# Fitting a helical minibinder to a YcgL domain

How do you cover a surface where greasy side chains, exposed backbone groups and positive charges lie side by side? Burying the grease pays, but each polar group taken out of water needs a new partner. That is the problem posed by the strands and loops of our target, the YcgL domain-containing protein M5M_18135.

Here is the target: MTDAIKYLCDIYRSPKDGDMYLYVLKSDGLSRVPEALTARFGQPKHVMTLLLREGRKLARVDVEKVKAALDSQGFYLQLPPPKDDYMTDINKHNSKLM

And here is our starting binder, 89 residues long: SLVADLRELLSIAEGNIGNLGEFISPDMMQDFADNALEEVEYLLPGDRRAVRIARRYWRRFMRSRSKRALRELLQAAAQIAKEAIAENQ

A model of the two together, with the target as the first chain:
């Protein structure tokens, strides 16, 4: 008997930028977030809890990328959109920009 | 189990209601609204009254995109969960 893995996620907002968010598993909390990231993100402010079931979609993030990041490193960083041409630049963020 | 899953839905909804005083982006609010409806549909697919109520509040949110409408949807999801738990205990 195998239960589906539950991605119960806590979502934190950066006090430095209201559109920058950090997803973690509730079970881990912030324990797997590197201190260097925390220094750049600022003191995390908990915003919401979200359960990512199979087949669910999110408006601005690829759920499968979030789940993969939670599995591999224990967090996913959602960067803010740029002011005027934000859709083009968001697609590059996970490879390089912070 | 259904009761454990409903307790989880209730806990998520109540925690999210408590955090609505904080800044939440419009895209995040939409994700929470969609998820609240989808949880009711997933856990209680045969409860047509519950699904209809959740859909009505979801549509109200989609029209206004306001925190007030999101709070009302989450409150409806929480109440649906509470009633379903009581029926199964």
């Amino acid at each position: 008997m195998t239960d589906a893995i539950k991605y119960l996620c806590d979502i934190y907002r950066s006090p430095k930028d209201g559109d920058m968010y950090l997803y973690v598993l509730k079970s881990d909390g912030l324990s797997r977030v590197p201190e260097a990231l925390t220094a750049r993100f600022g003191q995390p402010k908990h915003v919401m809890t979200l359960l990512l079931r199979e087949g669910r979609k999110l408006a601005r993030v690829d759920v499968e990328k979030v789940k993969a990041a939670l599995d591999s490193q224990g967090f996913y960083l959602q960067l803010p959109p740029p002011k005027d041409d934000y859709m083009t630049d968001i697609n590059k963020h996970n490879s390089k920009l912070m | 189990s259904l009761v454990a899953d409903l307790r989880e839905l209730l806990s998520i909804a109540e925690g999210n209601i408590g955090n609505l005083g904080e800044f939440i982006s419009p895209d995040m609010m939409q994700d929470f609204a969609d998820n609240a409806l989808e949880e009711v549909e997933y856990l209680l697919p045969g409860d047509r009254r519950a699904v209809r109520i959740a859909r009505r509040y979801w549509r109200r949110f989609m029209r206004s995109r306001s925190k007030r409408a999101l709070r009302e949807l989450l409150q409806a999801a929480a109440q649906i969960a509470k009633e379903a738990i009581a029926e199964n205990q």

Every structure and binding effect I describe comes from computer prediction rather than experiment. We compare each design with the best so far, the baseline. Changes are always in the binder, and the partners they touch are always in the target.

## The two helices and their connecting loop

We begin with tyrosine in place of Asp5 and asparagine in place of Ser25. Asp5, on the first helix, forms a salt bridge with target Lys6, while Ser25, in the loop, grazes Tyr21. This design is predicted to bind more loosely than the baseline. Asn25 gains a hydrogen bond to Tyr21, but Tyr5 only brushes Ala4, and binder Glu8 also lets go of Lys6. The lost charge pairs may outweigh the gain.

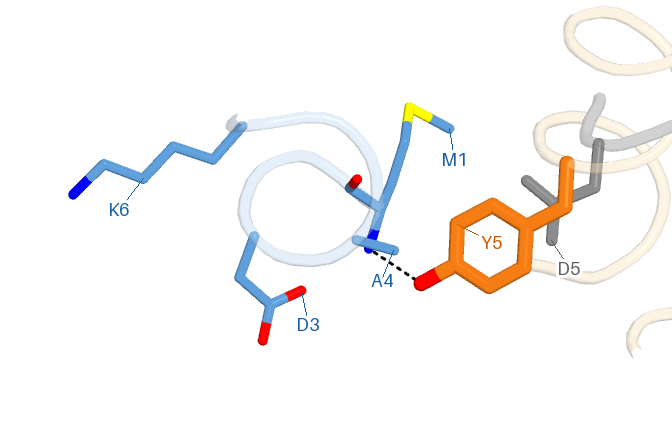
Tyrosine (orange) in place of Asp5 (gray), with target residues including Ala4 and Lys6 (blue). Only one of the repeated predictions is pictured each time, with dashes for its possible hydrogen bonds; some don't hold up in repeat predictions, and the text doesn't count them.

Next come phenylalanine in place of Asn16 and aspartate in place of Met28. Asn16 touches target Met48 and hydrogen-bonds to the Thr49 backbone; Met28, on the second helix, rests against Ile11 and Tyr21. The computed verdict is strongly unfavorable. No reliable bound arrangement emerges, perhaps because we remove a backbone partner and push charge into a greasy patch.

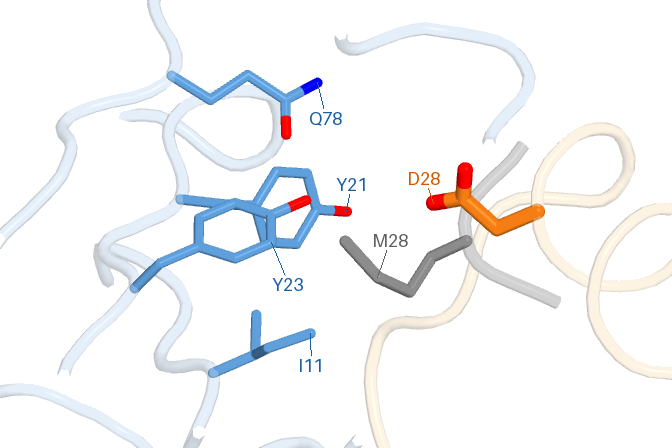
Aspartate in place of Met28, with target Ile11 and Tyr21.

Here we examine phenylalanine in place of Asp31 and serine in place of Glu39. Asp31 touches target Leu58 and hydrogen-bonds to the Ala59 backbone; Glu39 pairs with Arg53 and Arg56. Modelled binding is greatly diminished. The binder cannot be placed with confidence, and either polar loss could be responsible.

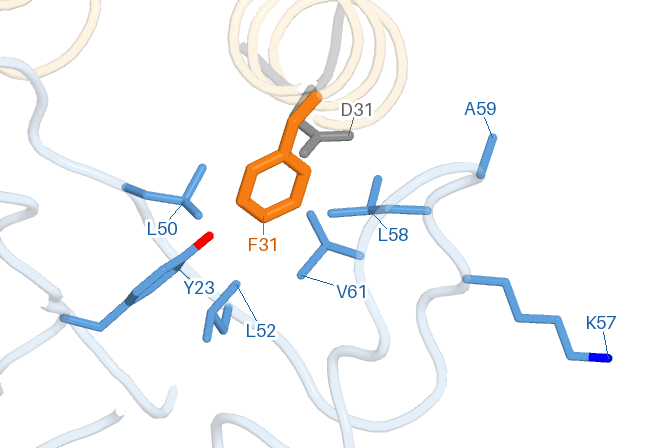
Phenylalanine in place of Asp31, with target Leu58 and Ala59.

Consider tyrosine in place of Asn19, a first-helix residue that hydrogen-bonds to target His46 and the Val47 backbone. Predicted affinity is lowered. Tyrosine touches both and still bonds to His46, but the backbone bond disappears, which probably explains the cost.

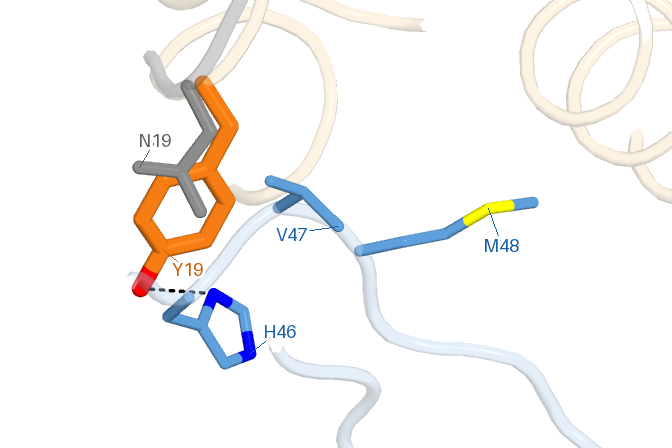
Tyrosine in place of Asn19, with target His46 and Val47.

In the loop, take leucine in place of Phe23, which leans on target Arg13. The bottom line is essentially unchanged predicted binding. Leu23 keeps that contact and adds a hydrogen bond through its backbone, so the ring seems dispensable.

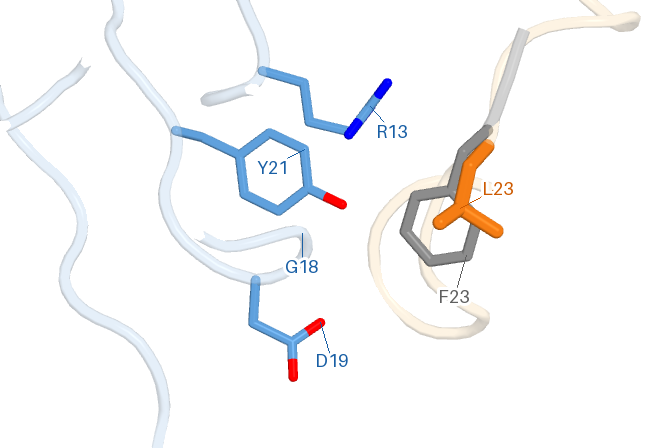
Leucine in place of Phe23, with target Arg13 and Gly18.

## The target's strand backbone and arginine loop

Now we have isoleucine in place of Asn16, the partner of target Met48 and Thr49. This change is predicted to be severely detrimental. There is no trustworthy complex to inspect, but isoleucine's side chain cannot hydrogen-bond, suggesting that the link to the Thr49 backbone matters.

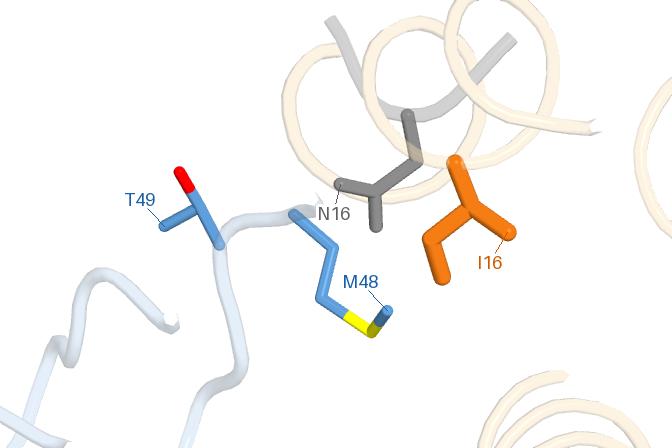
Isoleucine in place of Asn16, with target Met48 and Thr49.

What about valine in place of Glu39, which bridges to target Arg53 and Arg56? The modelled binder is far looser than the baseline. Its placement is uncertain, but losing an acid beside two arginines is a plausible cause.

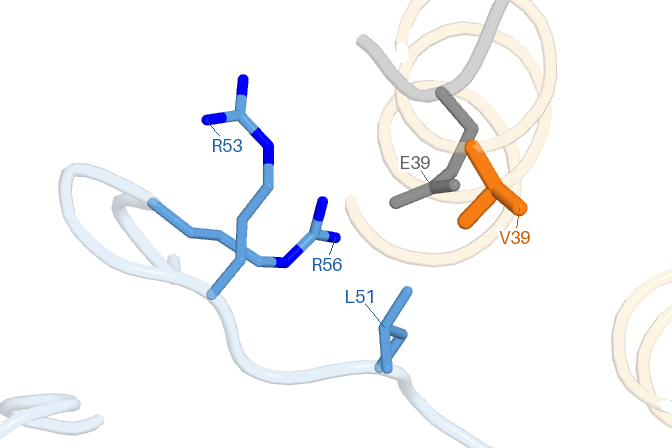
Valine in place of Glu39, with target Arg53 and Arg56.

Look at tyrosine in place of Asn16 with glutamate in place of Asn35. Asn16 holds the target's Thr49 backbone; Asn35, on the second helix, touches Leu50 and hydrogen-bonds to Arg56. The predicted verdict is heavily unfavorable, with no dependable structure. Losing Asn16 may suffice, so we cannot judge the glutamate.

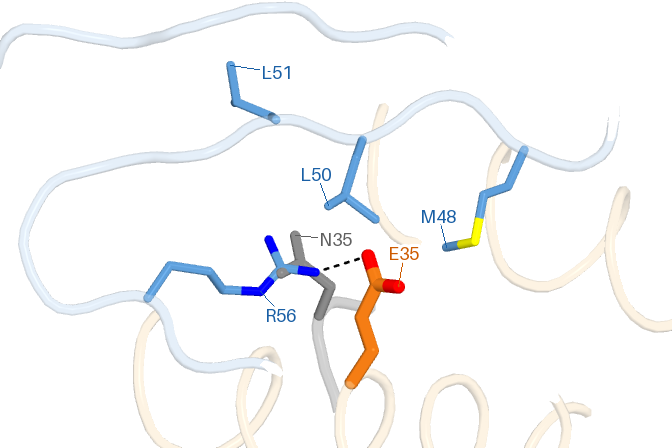
Glutamate in place of Asn35, with target Leu50 and Arg56.

Here we examine histidine in place of Asn19, the partner of target His46 and Val47, and proline in place of Leu43, which skims Arg53. Computed binding is diminished. His19 bonds to His46 but misses the Val47 backbone, while Pro43 makes no lasting contact and may distort the second helix. Either could hurt.

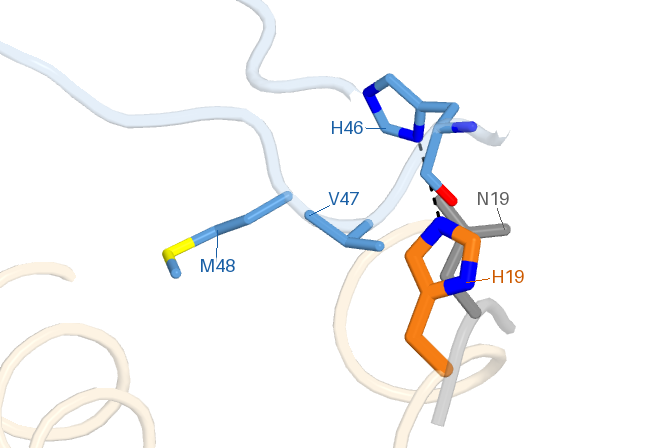
Histidine in place of Asn19, with target His46 and Val47.

Consider aspartate in place of Glu38, which forms a salt bridge with target Arg56. Expected affinity is about level with the baseline. Binder Asn35 loses its bond to Arg56, but the shorter acid keeps the bridge, which is apparently enough.

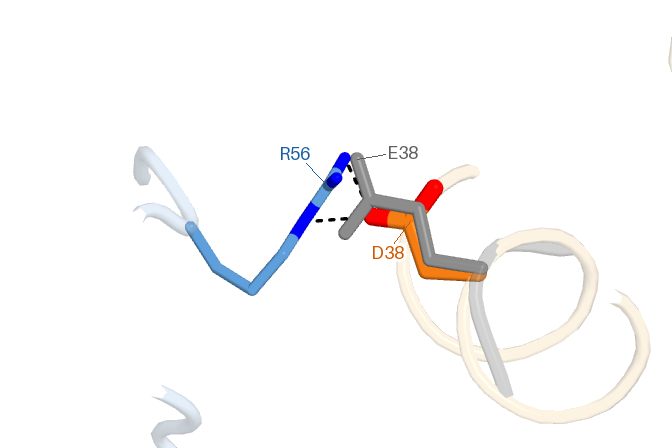
Aspartate in place of Glu38, with target Arg56.

On the first helix, take phenylalanine in place of Ile12 and arginine in place of Asn16. Ile12 sits against target Leu8 and Thr49, and Asn16 against Met48 and Thr49. The bottom line is much poorer predicted binding. No convincing complex forms; both larger side chains might crowd the strand.

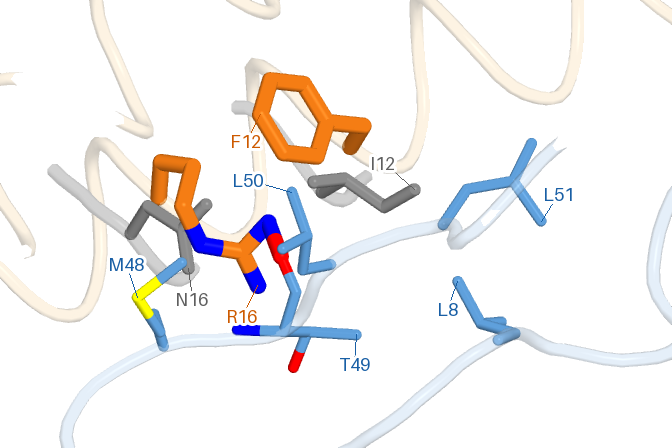
Phenylalanine in place of Ile12 and arginine in place of Asn16, with target Leu8, Met48 and Thr49.

Then there is proline in place of Ile12, at that same contact with target Leu8 and Thr49. It is predicted to be detrimental. Pro12 finds no consistent partner, and the binder shifts, its Glu8 trading target Lys6 for Lys26. Lost packing and a disturbed helix are both plausible reasons.

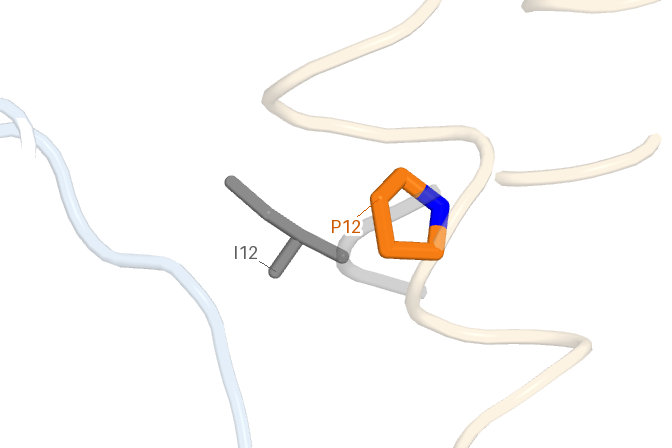
Proline in place of Ile12, with the old binder superimposed on the new placement.

Now combine tyrosine in place of Leu20, which grazes target Met48 from the first helix, with aspartate in place of Glu38, the partner of Arg56. Binding is expected to be looser. Asp38 keeps its bridge and is neutral alone, so suspicion falls on Tyr20, although its faint contact with Val47 does not explain why.

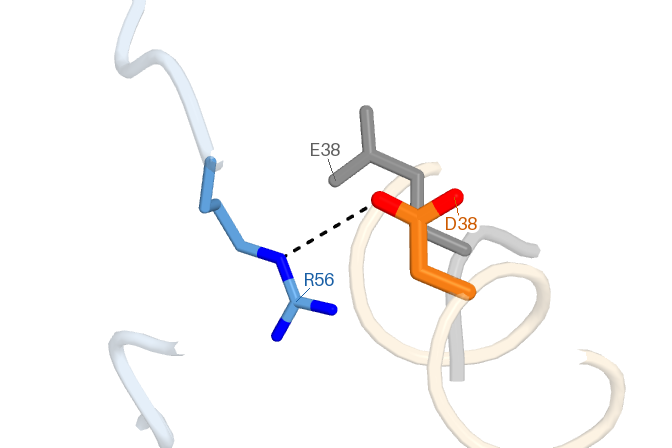
Aspartate in place of Glu38, beside target Arg56.

## The patch around target Tyr21 and the flanking contacts

Look at isoleucine in place of Met28, which rests on target Ile11 and Tyr21. The computed verdict is favorable, and this becomes the baseline. Ile28 keeps Tyr21, while binder Ile12 reaches Leu51 and binder Asn35 trades its bond with Arg56 for the Leu51 backbone. A compact hydrophobic side chain may let both helices settle better.

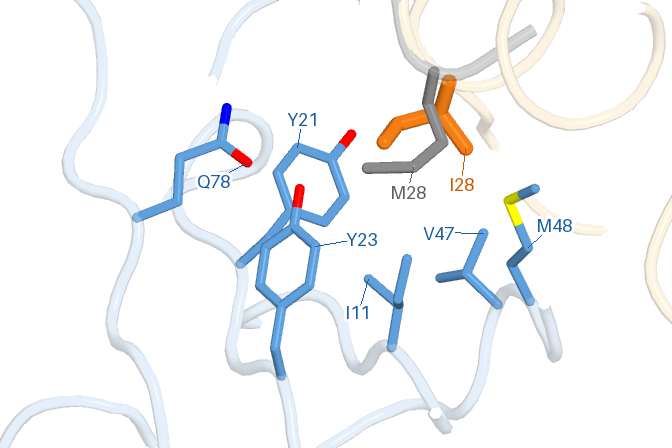
Isoleucine in place of Met28, with target Ile11, Tyr21 and Met48.

Here we examine glutamine in place of Glu22 and histidine in place of Asp27. Glu22, in the loop, pairs with target Arg13 and Lys45; Asp27, on the second helix, touches Ala59 and pairs with Arg60. Predicted binding is enhanced, and we carry both forward. Gln22 hydrogen-bonds to Arg13 and the His46 backbone, while His27 lies against Tyr21 and bonds to Arg60 and Gln78. Binder Ser25 also gains bonds to Gly18 and Asp19. Together, this network seems to outweigh the lost salt bridges.

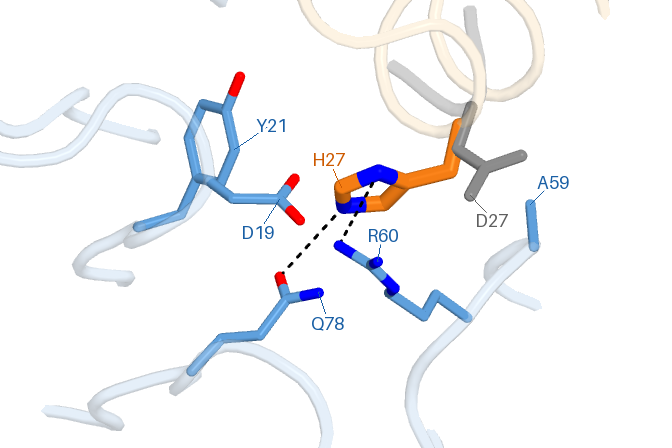
Histidine in place of Asp27, with target Tyr21, Arg60 and Gln78.

Consider tyrosine in place of Gln22, which touches target Val47 besides bonding to Arg13 and His46. Modelled affinity is lowered. Tyrosine holds none of these contacts, perhaps because its rigid ring cannot follow glutamine's path.

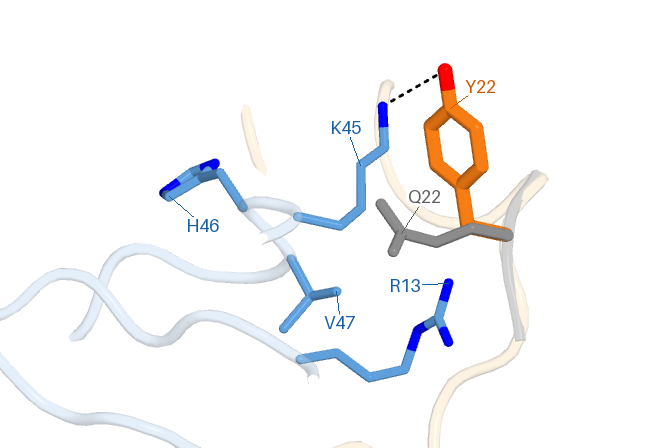
Tyrosine in place of Gln22, with target Arg13, His46 and Val47.

Take serine in place of Glu38 and aspartate in place of Glu39. Both glutamates pair with target Arg56, and Glu39 also with Arg53. The bottom line is poorer predicted binding. Asp39 keeps both bridges and Ser38 hydrogen-bonds to Arg53, but position 38 loses its bridge and binder Asn35 leaves the Leu51 backbone. Those losses may account for it.

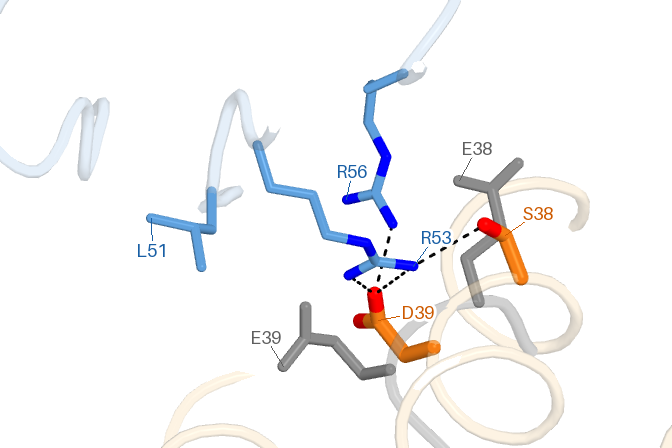
Serine in place of Glu38 and aspartate in place of Glu39, with target Arg53 and Arg56.

Now we have arginine in place of Glu8, which pairs with target Lys6, and glycine in place of Phe32, which covers Val47 and Met48 from the second helix. The pair is predicted to be beneficial, and we keep both. Arg8 lies against Ile5. Gly32 hardly reaches the target, but binder Ile24 and Ile28 now meet Met48, and binder Asp31 meets Leu50. Removing the ring may let its neighbors close in, though we cannot credit either change alone.

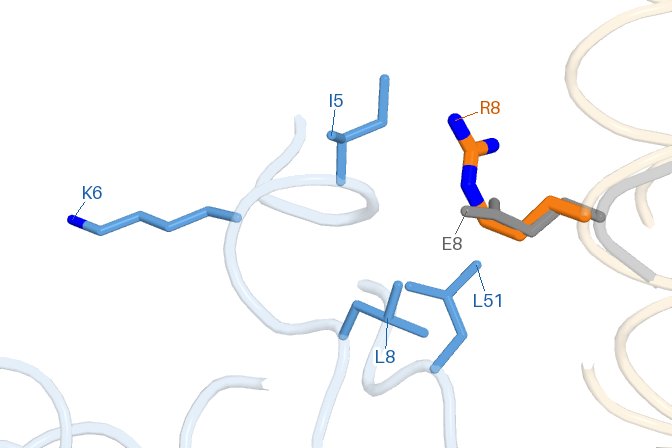
Arginine in place of Glu8, with target Ile5 and Lys6.

## The whole interface

That design is our best overall, carrying Arg8, Gln22, His27, Ile28 and Gly32, and it is predicted to bind far better than the start.

Its sequence is: SLVADLRRLLSIAEGNIGNLGQFISPHIMQDGADNALEEVEYLLPGDRRAVRIARRYWRRFMRSRSKRALRELLQAAAQIAKEAIAENQ

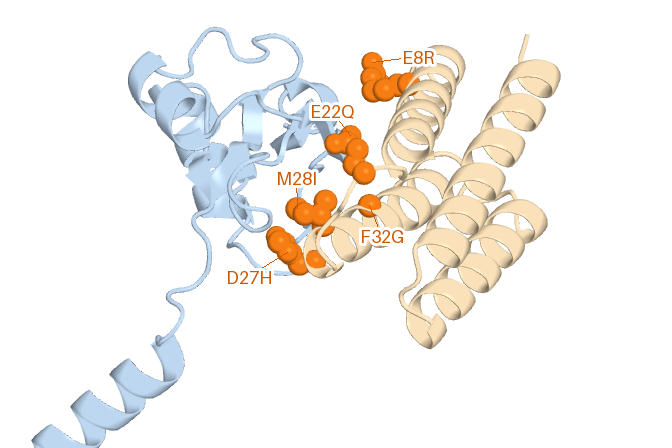
The final complex, with the target pale blue, the binder pale orange and side chains that differ from the start as orange spheres.

So what does this target want? Along the binder's first helix, the predictions favor hydrophobic Ile12 and the small amides Asn16 and Asn19, which satisfy the target's strand backbone. At the target's arginine loop, they favor acids: glutamate at binder position 39, and either acid at 38.

Between those regions, they favor compact, greasy Ile28 and, as a pair, the hydrogen-bonding Gln22 and His27. Arg8 and Gly32 are likewise supported only together, while position 23 accepts leucine or phenylalanine. Binder Asp31 and Asn35 also hold target backbone, though neither is tested alone.

The predictions argue against proline in the helices, tyrosine at 19, 22 and probably 20, and, above all, replacing Asn16 or stripping the charge from position 39.